User: The target is a LysR substrate-binding domain-containing protein: MVAERFDAGVRLGGIVAKDMVAVPIGPTMRMAVVGSPSYFEARTKPRTPQDLVSHICINHRLPTLGGLYVWEFDEGGRETRVRVEGQLTFNDAAMLLRAALDGFGLAYLPEDMVRAHIDEGRLIRVLERWCDRFPGYHLYYPSRRQHSPAFALLVEALPYRPSVGERPRAVSD

The starting binder is a nanobody, numbered sequentially rather than by an antibody scheme: QLQLVESGGGLVQAGGSMRLSCAASRNIGGYTVGWHRQAPGKQRELVAKISFLGIRYADSVKGRFTISRDNTKNTVYLQMNSLKVEDTAVYYCAAATNSDPDYYWGQGTQVTVSS

This is the structural model for those sequences.
Amino acid sequence: MVAERFDAGVRLGGIVAKDMVAVPIGPTMRMAVVGSPSYFEARTKPRTPQDLVSHICINHRLPTLGGLYVWEFDEGGRETRVRVEGQLTFNDAAMLLRAALDGFGLAYLPEDMVRAHIDEGRLIRVLERWCDRFPGYHLYYPSRRQHSPAFALLVEALPYRPSVGERPRAVSD
Amino acid sequence: QLQLVESGGGLVQAGGSMRLSCAASRNIGGYTVGWHRQAPGKQRELVAKISFLGIRYADSVKGRFTISRDNTKNTVYLQMNSLKVEDTAVYYCAAATNSDPDYYWGQGTQVTVSS
Repeated sequence: MVAERFDAGVRLGGIVAKDMVAVPIGPTMRMAVVGSPSYFEARTKPRTPQDLVSHICINHRLPTLGGLYVWEFDEGGRETRVRVEGQLTFNDAAMLLRAALDGFGLAYLPEDMVRAHIDEGRLIRVLERWCDRFPGYHLYYPSRRQHSPAFALLVEALPYRPSVGERPRAVSD
Repeated sequence: QLQLVESGGGLVQAGGSMRLSCAASRNIGGYTVGWHRQAPGKQRELVAKISFLGIRYADSVKGRFTISRDNTKNTVYLQMNSLKVEDTAVYYCAAATNSDPDYYWGQGTQVTVSS
């Protein structure tokens, strides 16, 4: 049996190809720079993205491009891209998180992945004003399926429903 | 070594539409690509980009501008609708791998929006 490819998918971002529809299925997102309290016991917190060059950074190895991920920051439309340094690299975000929790350095991870750890004091967030929001996860599907009762039920079953009156607050810098 | 060539700029009336194109000299699939602009006397600012994290727009252009790419043609587009006089600027195409902090830049194309 060769199943027809289902022509819908989930990805970050709110833009679609021609003849596609994107429905948000999660909130707007930010990246977060985090380190454990033990990492910071002997180290000054970075105040700007450029300060990261003096920190130990646990980076993401990107298999497609064969290089280490450049950390991206924005302040009021001014973009800063930083090549960070560190001895540890991983291709798995869960491993980056674990290494940051263990105090091996700073990690650059989606905010929702680290929020509970920040709230409970296991990680300290830095550089928040430099981490602008971007569209979260979206379901993408062809516009020809927009009127499908099956897709309407699928969309209604998704866990996230941003209300009209619950706009995210602007990120405080 | 990567060359980016913008086209499609020119003069347009406020409220009008225009599409910019950026042709890359080789395959840029997987690259972060984007458009920046510089108005006279101002710093260059991000307009839109496509990266590993998705698509981001400057607040001043959200809902009016759309960035897209066609990897089979090695081309990045910026569709600009509902143009305003304050959109007048030189528009630059930018591209980089996710591991390179420096963008490759095009030479820019002038967009002038008249009232």

What is the site like?

Reply: It spans strands and loops of the target, with hydrophobic residues such as M31, L62, Y69 and F134, a glycine pair at G13 and G14, and charges including E72, E79, R81 and R83. All structures and outcomes here are computed predictions, with no binding measurements behind them. The starting nanobody, our first incumbent, has no reliable placement on the target.

User: Does Y103P leave binding intact?

Reply: No, it is predicted to impair binding. Proline removes an aromatic ring and a backbone NH from CDR3, but neither version docks convincingly, so contacts cannot explain the loss.

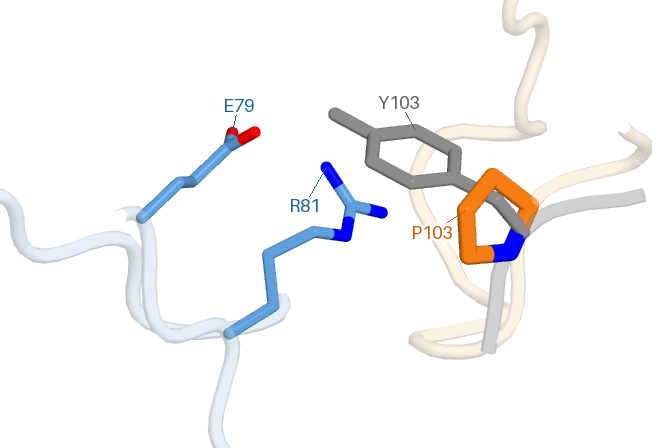
Y103P with target E79 and R81, showing the old side chain in gray, the new one in orange and target residues in blue. These views use one predicted model apiece and draw its polar contacts as dashes; only those that persist from model to model count as bonds in the text.

User: Does L53M/A96K strengthen binding?

Reply: No, predicted binding gets weaker. CDR2 receives a more flexible hydrophobic side chain and CDR3 a positive charge. The pose stays uncertain, and neither replacement can be blamed individually.

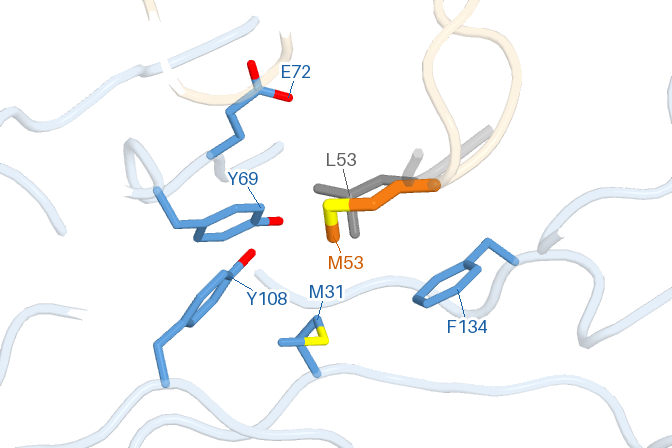
L53M with target M31, E72 and F134, the old binder overlaid on the new pose.

User: Tighter or looser after Y103Q?

Reply: Looser, by prediction, and still without a dependable pose. Since glutamine and proline both fall short, this CDR3 position may prefer tyrosine's ring.

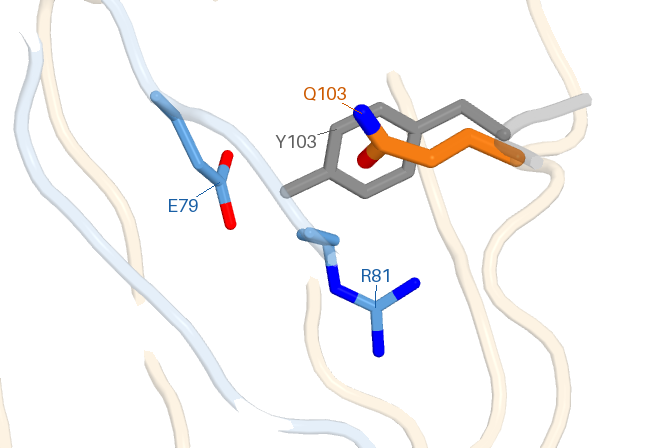
Y103Q with target E79 and R81.

User: Does I55F/R56S improve binding?

Reply: No, it makes modelled binding worse. CDR2 gains an aromatic ring and loses a positive charge, but there is no trustworthy interface to show which matters.

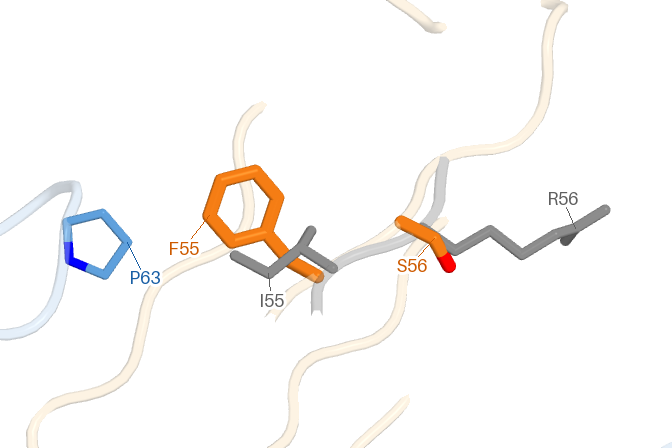
I55F/R56S with target P63, the old binder overlaid on the new pose.

User: Does R56N/A96Q leave binding intact?

Reply: No, binding is expected to suffer. Neutral amides replace the CDR2 arginine and a small CDR3 alanine. Placement remains unresolved, as does the cause, and the starting design is still the incumbent.

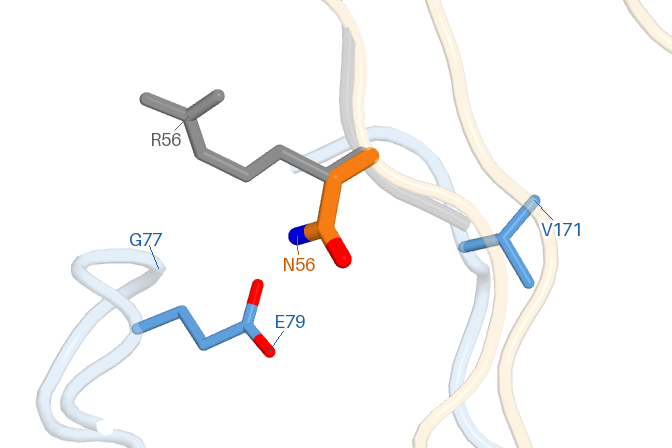
R56N with target G77, E79 and V171, the old binder overlaid on the new pose.

User: Does T97P strengthen binding?

Reply: Yes, it strengthens predicted binding, and this variant becomes the incumbent. The nanobody now adopts a credible pose, although its P97 only grazes target R81. Proline restricts the backbone, so it may help by shaping CDR3 more than by direct contact.

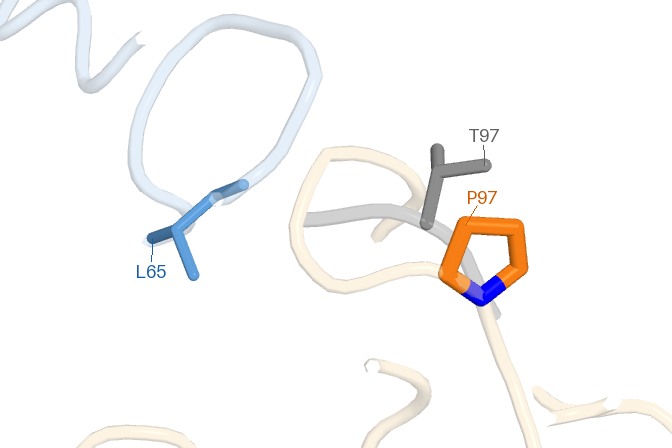
T97P with target L65.

User: Tighter or looser after adding T32L/S99T?

Reply: Neither, really, in the prediction, so the incumbent stays. In CDR1, T32 brushes target E72 and R81, while leucine rests against R81. In CDR3, S99 contacts target G67, while threonine also reaches L65 and L68 and makes a backbone hydrogen bond to R83. Binder L53 meets target E72 too, yet these extra contacts bring no clear benefit.

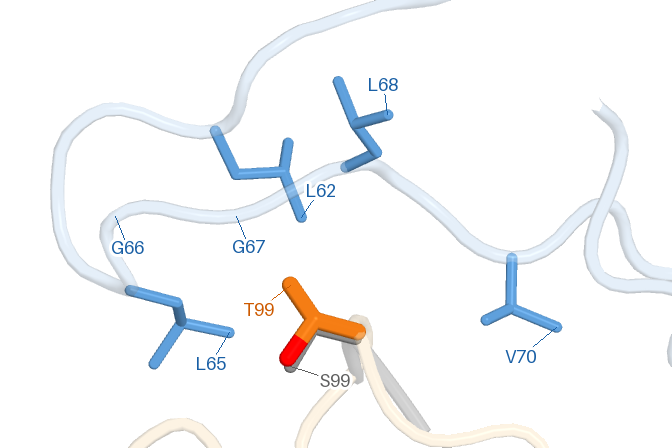
S99T with target L65, G67 and L68.

User: Does I50T/R56P improve binding?

Reply: No, predicted binding is far worse. In the incumbent's CDR2, I50 sits against target I15, while R56 forms a salt bridge with target D132 and leans on F134. The variant loses its defined pose. Reduced hydrophobic contact, the missing charge or proline's backbone constraint could each contribute.

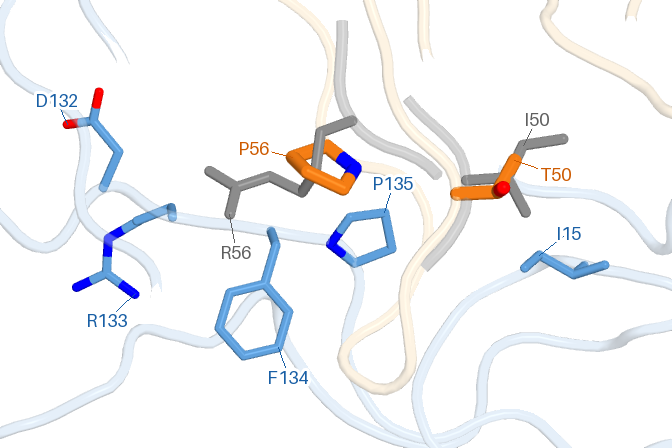
I50T/R56P with target I15, D132 and F134.

User: Does F52L/N98R leave binding intact?

Reply: No, it severely impairs modelled binding. F52 in CDR2 lies against target L62, L65 and Y69, and N98 in CDR3 also meets L65. With both replaced, no reliable pose remains. A long, charged arginine may suit that hydrophobic patch poorly, though this pair cannot establish it.

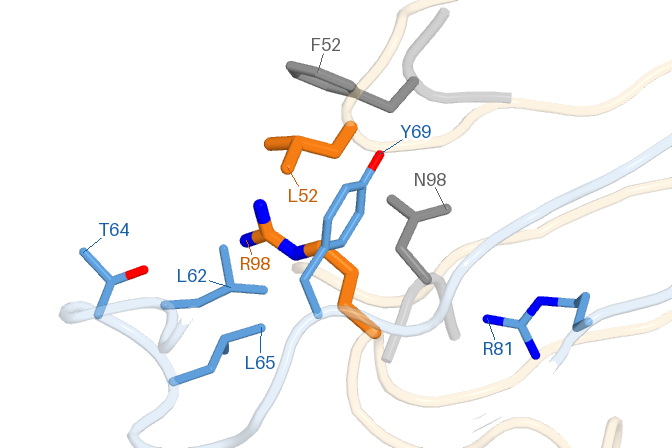
F52L/N98R with target L62, L65 and Y69.

User: Does F52L/I55G strengthen binding?

Reply: Yes, computed binding strengthens, and both CDR2 replacements join T97P in the incumbent. Of phenylalanine's target partners, L52 keeps only Y69. G55 gives up isoleucine's contact with target I15 for a backbone-to-backbone hydrogen bond with G13, perhaps because glycine lets the chains approach closely. Elsewhere, binder L53 contacts target E72, binder R56 forms a salt bridge with that glutamate, and framework T66 meets target V16.

F52L is therefore tolerable in this company, which casts suspicion on N98R in the previous variant without proving that leucine itself helps.

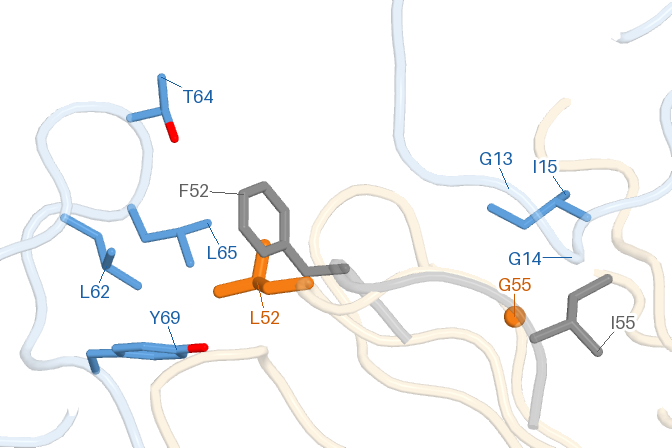
F52L/I55G with target G13, I15 and Y69.

User: Tighter or looser after G30D/N98H?

Reply: Tighter, as modelled, and both replacements enter the incumbent. In CDR1, G30 hardly reaches target L65, whereas aspartate settles against it. In CDR3, H98 trades asparagine's contact with that leucine for a backbone-to-backbone hydrogen bond with target V70. Binder L52 also picks up target L62. The loops may share this surface better, but neither replacement can take sole credit.

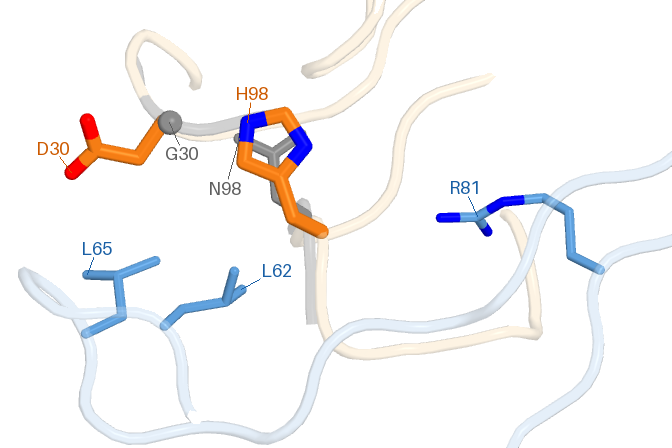
G30D/N98H with target L62, L65 and R81.

User: Does L53Y improve binding?

Reply: No, it makes predicted binding worse. L53 in CDR2 nestles against target M31, E72 and F134; tyrosine keeps M31 but otherwise turns to L12, Y69 and P110. Binder D30 gains target T64, and binder H98 gains target L62 as binder L52 loses it. The hydrogen bonds from binder G55 and Y57 to the target backbone at G13 and G14 disappear, suggesting that the larger ring displaces CDR2.

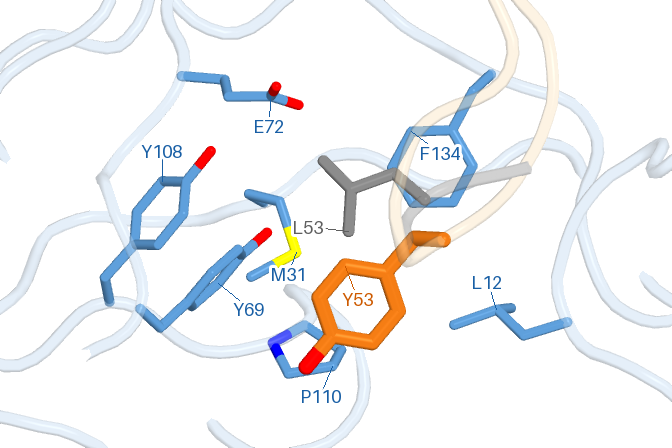
L53Y with target L12, M31, Y69, E72, P110 and F134.

User: Does S51Y/Y103R leave binding intact?

Reply: No, binding is predicted to deteriorate sharply. S51 in CDR2 hydrogen-bonds to target E72, while Y103 in CDR3 hydrogen-bonds to target E79 and lies against E79 and R81. The variant cannot be placed with confidence. Tyrosine might crowd the serine's space, and arginine might be repelled by target R81, but their effects cannot be separated.

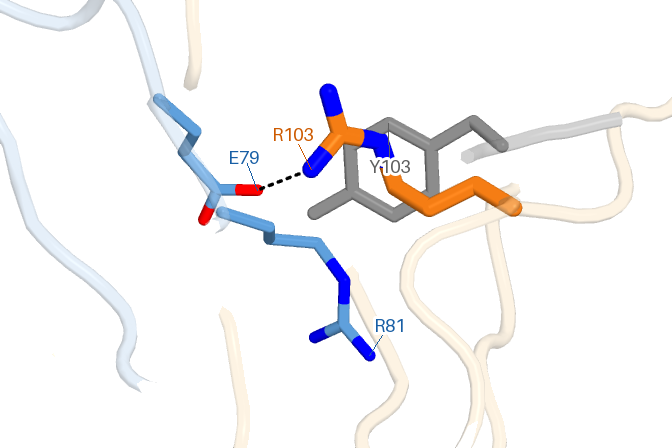
Y103R with target E79 and R81.

User: Does T32L alone strengthen binding?

Reply: No, expected binding stays about the same, and the incumbent is kept. Leucine turns a glancing CDR1 contact with target R81 into a fuller one, but binder P101 stops packing against that arginine, so the changes may cancel.

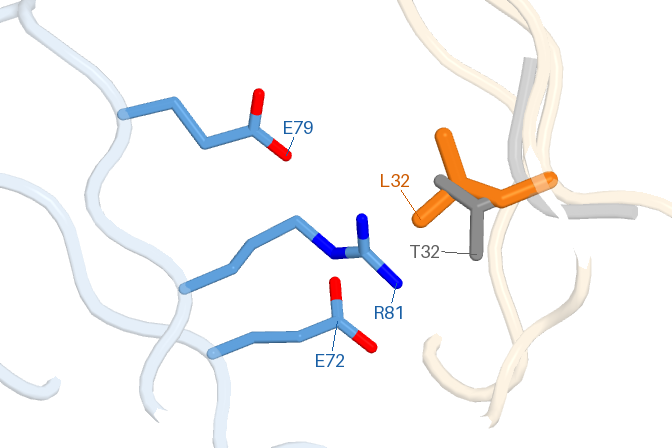
T32L with target E72, E79 and R81.

User: Tighter or looser after S99T alone?

Reply: Neither, really, by prediction, so serine stays. Both CDR3 residues contact target G67 and make a backbone hydrogen bond to R83. Threonine, with its extra methyl group, also reaches target L68, to no evident advantage.

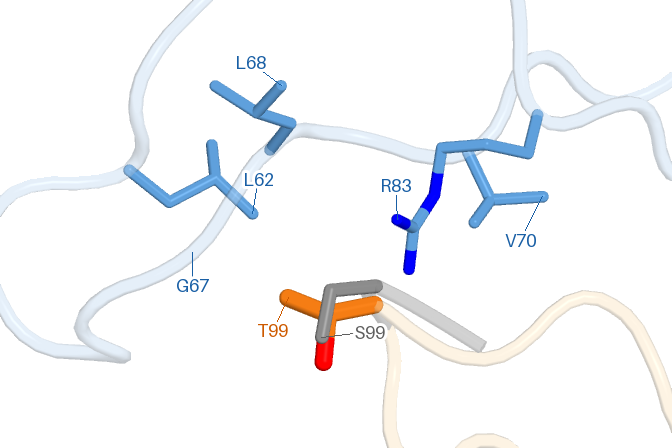
S99T with target G67, L68 and R83.

User: Which design is best overall?

Reply: The one carrying G30D/F52L/I55G/T97P/N98H. It is predicted to bind far better than the start, with moderate confidence in its interface: QLQLVESGGGLVQAGGSMRLSCAASRNIGDYTVGWHRQAPGKQRELVAKISLLGGRYADSVKGRFTISRDNTKNTVYLQMNSLKVEDTAVYYCAAAPHSDPDYYWGQGTQVTVSS

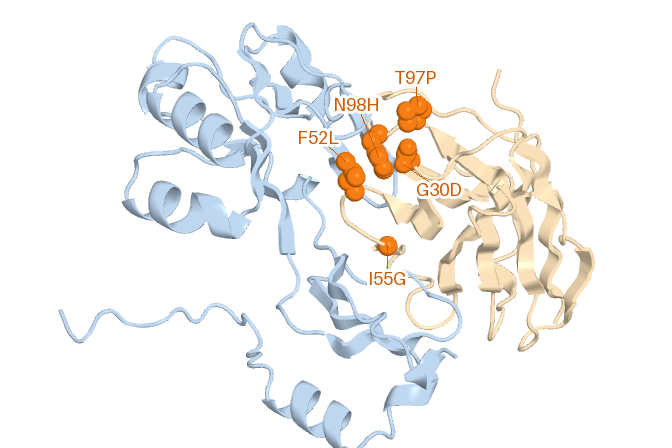
The whole final complex, with the target pale blue, the binder pale orange and side chains that differ from the start as orange spheres.

User: What does this target want from a binder?

Reply: The predictions favor a CDR2 that combines hydrophobic packing with close backbone contact. Binder L52 covers target L62 and Y69, binder L53 covers target M31 and F134, and binder G55 and Y57 hydrogen-bond to the target's glycine pair. Positive charges and hydrogen-bond donors meet the acidic residues: binder K49, S51 and R56 at target E72, and binder H36, K49 and Y103 at target E79.

In CDR3, they favor proline at 97, tyrosine at 103, and backbone hydrogen bonds from residues 98 to 101 to target V70, R81 and R83. In CDR1, D30 rests on target L65.

They disfavor tyrosine at binder position 53 and, in the starting design, proline or glutamine at 103. Every variant that removes R56 or introduces S51Y or N98R also fares worse, though always with a second replacement present. Enlarging binder residues 32 or 99 adds local contact without improving predicted binding.